# Antibody contacts with a DRBM domain-containing protein

The target, a DRBM domain-containing protein from Amniota: MVAASPGKTPISLLQEYGTRLGRTPGYDLLKAEGQAHQPNFTFRVTLGDISCTGQGPSKKAAKHKAAEVALRLLRGGGAMLEPLEQRWGLGGH

The starting antibody Fv, with its VH and VL chains: VH: QITLKESGPTLVKPTQTLTLTCTFSGFSLNTRRNGVSWIRQPPGKALEWLASIYYKDRKRNNPSLKSRLTVTKDTSKNQVVLTMTNMDPVDTATYYCARAQIYYGSITLFGIWGQGTLVTVSS VL: DIQMTQSPSSLSTSVGDRVTITCRASQDIRYNLAWYQQKPGKAPKLLIYAADVLESGVASRFSGSGSGTDFTFTISSLQPEDVATYFCQQTRSYPLTFGQGTKLEIK

A model of the two together, with the target as the first chain:
């Protein structure tokens, strides 16, 4: 598990980002599949214009994965067109 | 349903200017979520990103092609135009346009591509 | 510029086999990596983005892993329709760059 180091989980970090936007991340279970000894859960997370999914062998793991993917999109710093501060809507306070 | 289609000449002579049009549907360039990018592939070779155009005429060109590239858009017609000057036989390639999906000001992926158009540069 | 190097350049294997392709970035690209499938005469098709997220409608036998500079693409059980060239692409910085591709064939 690579989810929570140094001491904050992806879910808690995404909640912090949401708080700065005045929003709360929403989580939805989309699929529960596989056999009992090898289950596969799919969760969706939504926050603003982000909507992405994560899978895992438990509901908790799938939720953490979905939040981790959302954080990659928020913090991952791909090839930039605009400063993140403007994209966050901070200039619209 | 998102689609893109490239159109323009398939044969140009060395030194001529190439103009290609990407006509798309199912999305708009008036939002921060979308861009259109041009990518080419010489026969049997790797893909090369050429240029991207986004919301509010924001643009990025591949610096290896310097000022040879101009990209423009007509949002009302759902069109993006690539102009490439001083064509050379090494520019022979299949040219694609693709929808660039953008999250928080960054390109994440090219989810839908046009079918491509082969442009041959020869005398 | 960030160079993307794929391994192997070509691969021939049997239906049902596990296929593994690697992609190495010349510098840290975090999770800013996508995998595409391209069949002859066709446009690329996106399979995986953000290193390991499966695109909607893509078969579950495809997967990705890795971060930073080392990435892996896997087909868990090769099917006849998977014959194609596969390539990675970084979206960390301009210019956006692609791997040279891996041609996958069936024995």

The site includes a target helix carrying Lys65, Val69, Arg72 and Leu73, a nearby strand around Ile50, and a loop running on from Gly76 through Leu81 and Glu82. Both the structures and the binding outcomes described here are computed, not measured.

Numbering is sequential along each chain, and antibody residues are marked VH or VL. Each step is compared with the working design, the best variant up to that point.

## CDR-H3, CDR-L3 and their neighbours

What is VH Arg58Pro/Tyr104Phe likely to do to binding? Likely diminish it, so the starting design stays. There, VH Arg58 lies against target Glu82, and VH Tyr104 against target Ile50, Leu74, Arg87 and Trp88. Proline restricts the backbone and phenylalanine lacks tyrosine's hydroxyl, but the variant cannot be placed reliably, leaving the cause open.

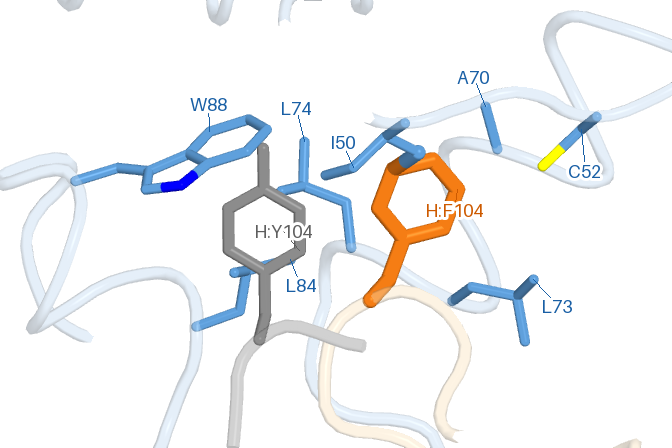
VH Tyr104Phe is shown near target Ile50, Leu74 and Trp88, with the old side chain gray, the new one orange and target residues blue. Here and below, any dashes link polar atoms that lie close in one sampled model; a bond that most other predictions lack is treated as absent in the text.

Does VL Arg92Tyr do anything to binding at all? Not really: it is predicted to be neutral and is not kept. Both residues rest on target Gly77 and form a backbone hydrogen bond with target Ala79. Tyrosine adds another to target Gly78, and VL Tyr94 reaches target Leu81. Reliance on the backbone may explain this tolerance.

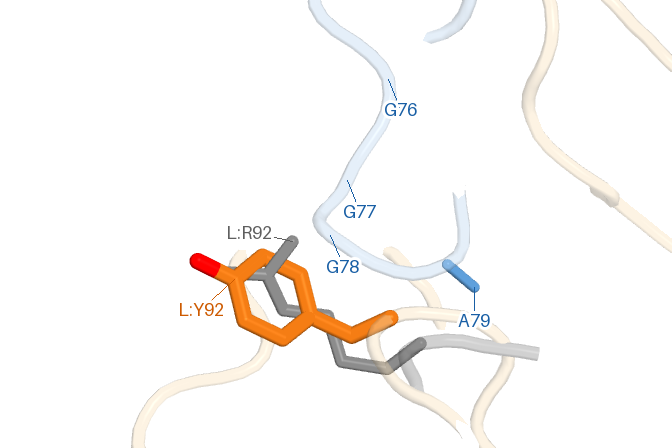
VL Arg92Tyr is shown beside target Gly76 through Ala79.

What is the binding outcome of VH Tyr104Leu with VL Tyr31Arg/Tyr94Phe? A predicted reduction, and all three are dropped. The original rings touch the target's Ile50 and Leu74 patch, Arg72 and Ala79, respectively. An arginine facing target Arg72 could be repelled, but with no dependable model of this complex, that is conjecture.

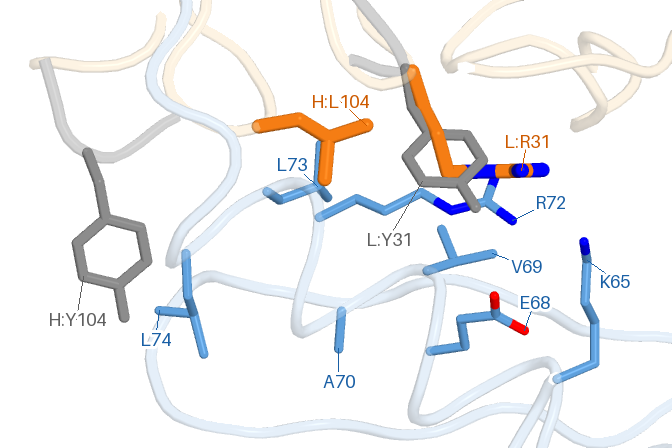
VH Tyr104Leu and VL Tyr31Arg are laid onto the earlier pose, near target Arg72, Leu73 and Leu74.

Does VH Gly105Asn strengthen or weaken the complex? Neither, by prediction, so glycine stays. Its backbone hydrogen bond with target Leu81 gives way to asparagine packing against target Leu84, perhaps an even trade.

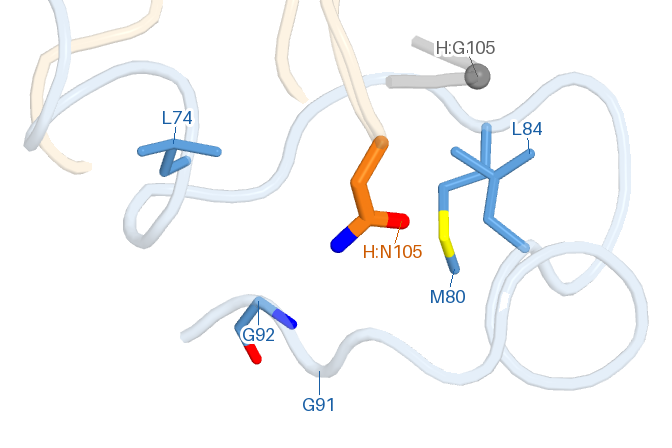
VH Gly105Asn is shown near target Met80 and Leu84, with the old binder laid onto the new pose.

Does the antibody bind better with VH Arg33Asn/Tyr104Gly and VL Tyr94Phe? Yes, it is predicted to, and this becomes the working design. VH Gly104 only grazes the patch that tyrosine covered, while VH residue 33 skims target Asp49 before and after. VL Phe94 keeps target Ala79 and adds Leu81, both suitable partners for a nonpolar ring.

Elsewhere, VH Tyr54 and Arg58 gain hydrogen bonds to target Glu82 and Gln86, respectively, and VH Ile102 meets target Leu81. Removing a bulky ring may let the target loop settle, though no mutation can be credited alone.

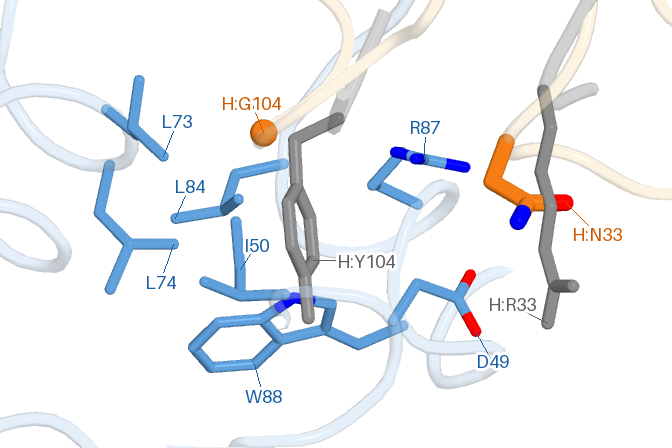
VH Arg33Asn/Tyr104Gly is shown with target Asp49, Ile50, Leu74 and Arg87.

What is VL Arg92Tyr likely to do in this new background? Likely nothing, and arginine again stays. Tyrosine keeps the contacts with target Gly77 and Ala79 and adds the backbone bond to Gly78. Possibly offsetting this, VH Ser106 loses its bond to target Gly78 and its contact with Ala79, and VH Ile102 leaves target Leu81.

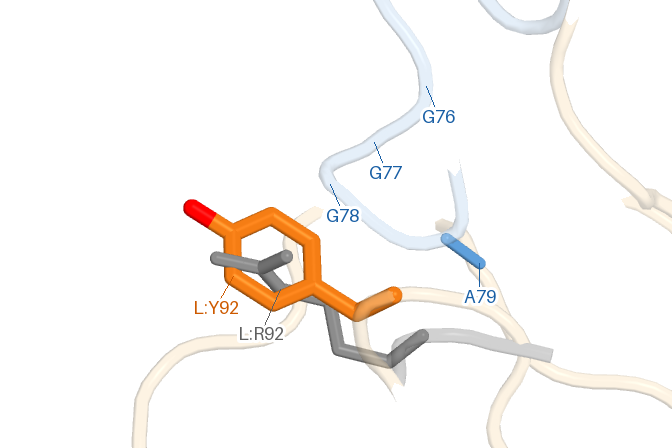
VL Arg92Tyr is shown with target Gly77, Gly78 and Ala79.

Does VH Arg58Lys/Gly105Ser with VL Leu96Val affect binding at all? Yes, it greatly weakens predicted binding and is discarded. In the working design, VH Arg58 contacts target Glu82 and Gln86, VH Gly105 bonds to the backbone of target Leu81 and Glu82, and VL Leu96 hardly reaches target Ala79. The variant has no trustworthy pose to explain the drop. Asparagine was tolerated at VH 105 earlier, so losing glycine is not necessarily the cause.

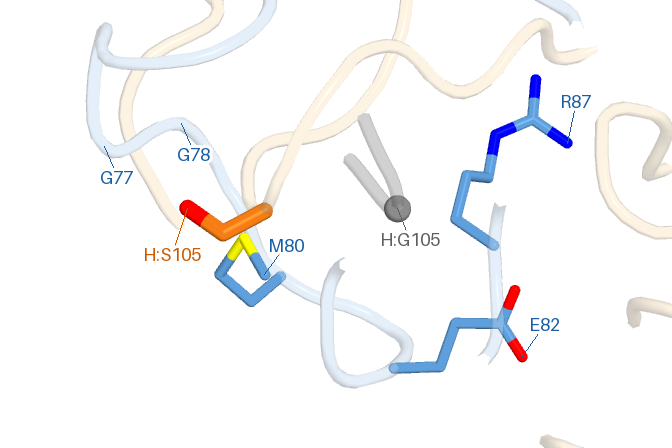
VH Gly105Ser is laid onto the earlier pose, near target Met80 and Glu82.

## The helix face and its margins

What is the binding outcome of VL Tyr31Trp/Val53Tyr? A computed reduction, so neither is kept. Tryptophan lies on target Arg72 as tyrosine did. VL Tyr53 extends beyond valine's partner, target Val69, to touch Arg72 and hydrogen-bond to Glu68. However, VL Asn32 loses its bond to target Gly76, and VH Ser106 leaves target Ala79. Extra bulk against the helix may disturb the hold on the loop.

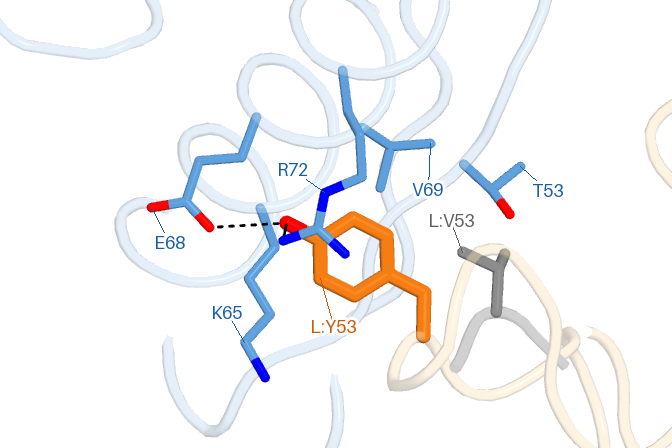
VL Val53Tyr is shown beside target Glu68, Val69 and Arg72.

Does VH Arg32Trp with VL Arg30Tyr strengthen or weaken the complex? It is expected to do neither, and the working design stands. VH residue 32 exchanges a salt bridge with target Glu82 and a bond to Gln86 for a hydrogen bond and packing with Asp49. VL residue 30 loses its bond to target Gly76 but now touches Arg72. The pose shifts, with VH Tyr54 and Arg58 losing hydrogen bonds, so gains and losses may cancel.

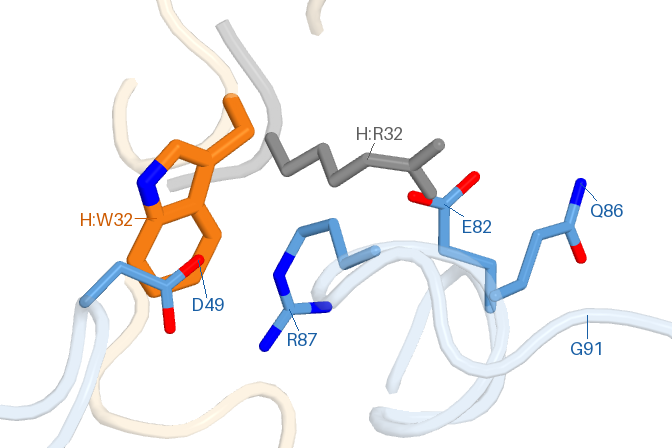
VH Arg32Trp is shown among target Asp49, Glu82, Gln86 and Arg87.

Does the antibody bind better with VL Val53Ala? Yes, modelled binding is better, and alanine is carried forward. It still touches target Val69, while VL Leu54 gains a backbone hydrogen bond to target Thr53 and VL Tyr49 meets target Cys52. Although VH Ser106 loses contact with target Ala79, the smaller side chain seems to let CDR-L2 approach the strand.

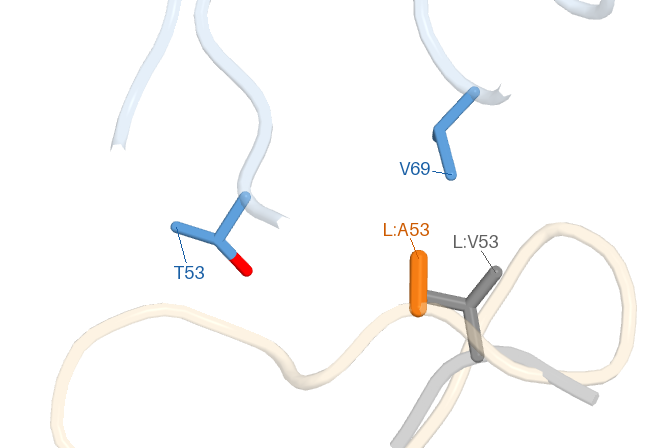
VL Val53Ala is shown with target Thr53 and Val69.

What is VH Tyr103Ile/Thr108Ile likely to do to binding? Likely nothing, and the pair is left out. VH residue 103 keeps target Ile50 and Leu73 while swapping Asp49 for Leu74, and VH residue 108 touches target Leu73 either way. This hydrophobic patch appears to accept aromatic or aliphatic cover.

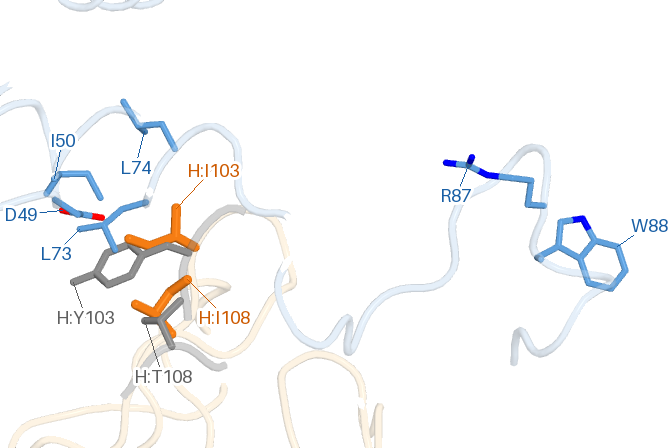
VH Tyr103Ile/Thr108Ile is shown near target Ile50, Leu73 and Leu74.

Does VL Ala50Val do anything to binding? Yes, it is predicted to strengthen it, and valine joins the working design. The backbone hydrogen bond to target Arg72 persists, and valine now also packs against that residue, plausibly using arginine's nonpolar stem. VL Tyr31 gains a bond to the same arginine's backbone. VL Tyr49 trades target Cys52 for Val69, and VH Asn33 loses its packing with target Asp49.

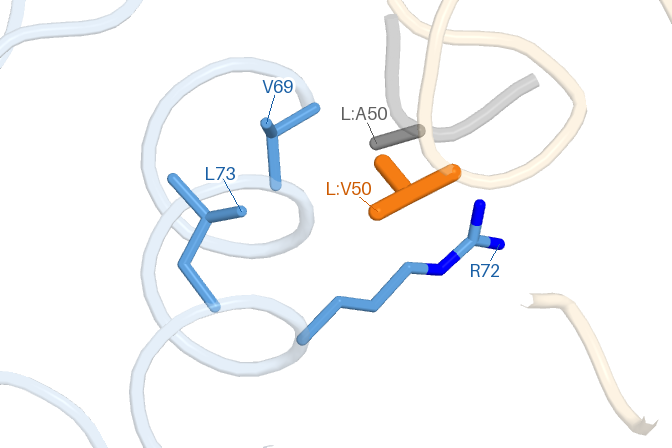
VL Ala50Val is shown beside target Val69, Arg72 and Leu73.

## VH along the target loop

What is the binding outcome of VH Ser106Gly? No meaningful shift is predicted, so serine stays. Serine touches target Gly78 and hydrogen-bonds to its backbone, whereas glycine only brushes the loop. VL Tyr31 also loses its bond to target Arg72. The contacts do not explain why these losses cost so little.

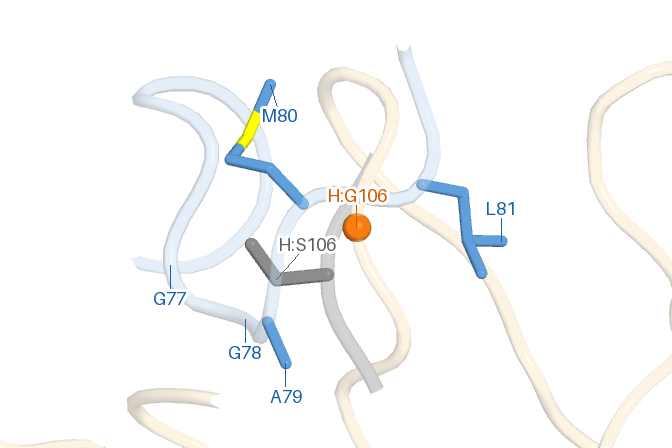
VH Ser106Gly is shown alongside target Gly77 through Leu81.

Does VH Tyr54Ser/Lys56Thr strengthen or weaken the complex? It strengthens the modelled complex, and both mutations are kept. VH Ser54 still touches target Leu81 and Glu82, but hydrogen-bonds to Glu82 where tyrosine bonded to the Leu81 backbone. VH Thr56 also bonds to that glutamate, whereas lysine had no lasting contact. Short hydroxyl side chains plausibly suit the carboxylate, though their contributions are not separated.

Around them, VH Tyr55 meets target Glu82 and VH Arg32 forms a salt bridge with target Glu85. Target Leu81 gains VH Arg58 as a partner and loses VH Ile102.

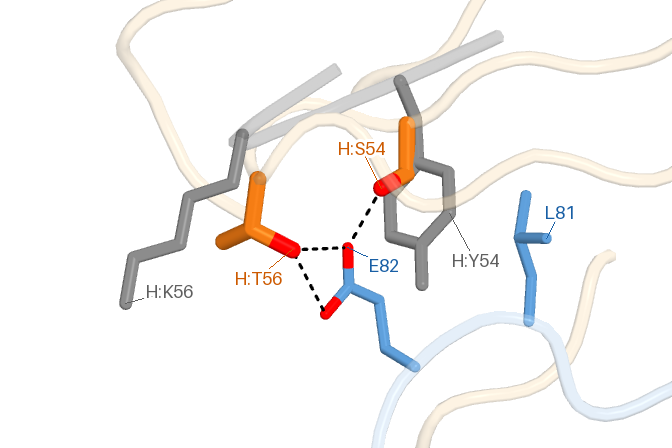
VH Tyr54Ser/Lys56Thr is shown with target Leu81 and Glu82.

Does the antibody bind better with VH Gly104Lys and VL Tyr49Met? No, predicted binding is worse, and neither is adopted. Lysine, like glycine, makes only glancing contacts, while methionine largely gives up the framework tyrosine's packing on target Val69 and Leu73. The pose shifts: VH Ile107 gains target Leu73 and Gly76, but the VH Arg32 salt bridge and VH Ser54 hydrogen bond disappear. Either added bulk or the missing ring could be responsible.

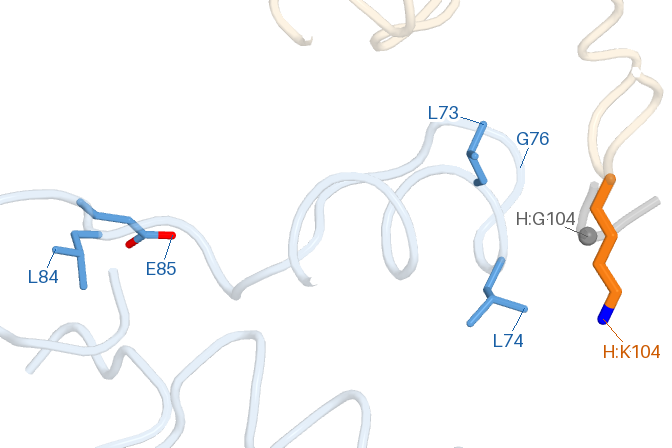
VH Gly104Lys is shown near target Leu73, Leu74 and Gly76.

What is VH Tyr55Asp likely to do to binding? Likely diminish it, so tyrosine stays. The ring rests on target Glu82, whereas aspartate finds no stable partner. VH Ser54 loses its packing with target Leu81 and its bond to Glu82, and VH Arg32 loses its bridge to target Glu85. Beyond removing the ring, the mutation may repel this acidic stretch.

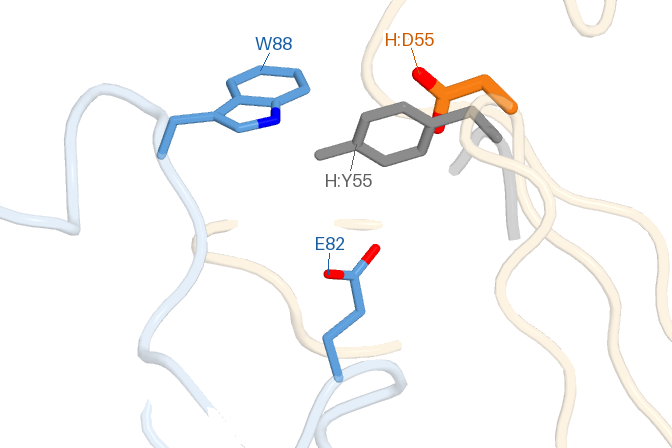
VH Tyr55Asp is shown with target Glu82 and Trp88.

## The whole interface

The best design in the series carries VH Arg33Asn/Tyr54Ser/Lys56Thr/Tyr104Gly and VL Ala50Val/Val53Ala/Tyr94Phe. It is predicted to bind far better than the start, with a confidently modelled interface.

Its sequence: VH: QITLKESGPTLVKPTQTLTLTCTFSGFSLNTRNNGVSWIRQPPGKALEWLASISYTDRKRNNPSLKSRLTVTKDTSKNQVVLTMTNMDPVDTATYYCARAQIYGGSITLFGIWGQGTLVTVSS VL: DIQMTQSPSSLSTSVGDRVTITCRASQDIRYNLAWYQQKPGKAPKLLIYVADALESGVASRFSGSGSGTDFTFTISSLQPEDVATYFCQQTRSFPLTFGQGTKLEIK

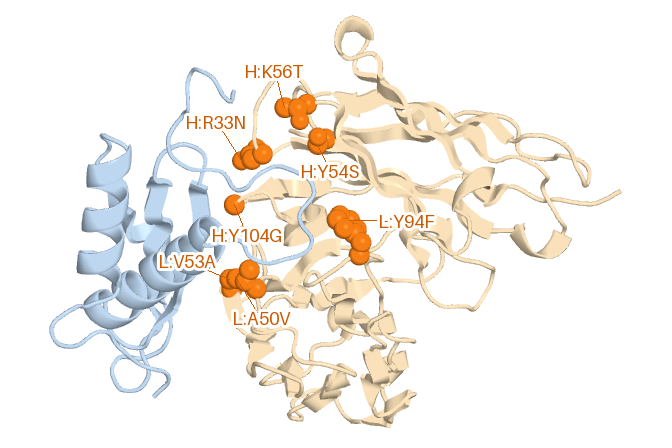
The final complex is shown with the target pale blue, the binder pale orange and side chains that differ from the start as orange spheres.

Along the target loop from Gly77 to Glu82, the predictions favor backbone pairing through VH Gly105 and Ile107 and VL Thr91 and Arg92, with nonpolar cover from VL Phe94. At target Glu82, they favor small hydroxyl side chains at VH 54 and 56 flanking a ring at VH 55, with VH Arg32 reaching target Glu85.

At the helix, they favor compact nonpolar residues: valine at VL 50 and alanine at VL 53. VL Tyr31, VL Tyr49 and VH Tyr103 supply packing, and VL Asp52, never varied here, pairs with target Lys65 and Arg72.

The predictions argue against an acidic residue at VH 55. Less certainly, because those mutations came in combinations, they also disfavor bulk at VH 104 or VL 53, removing the VL Tyr49 ring, and replacing VH Arg58.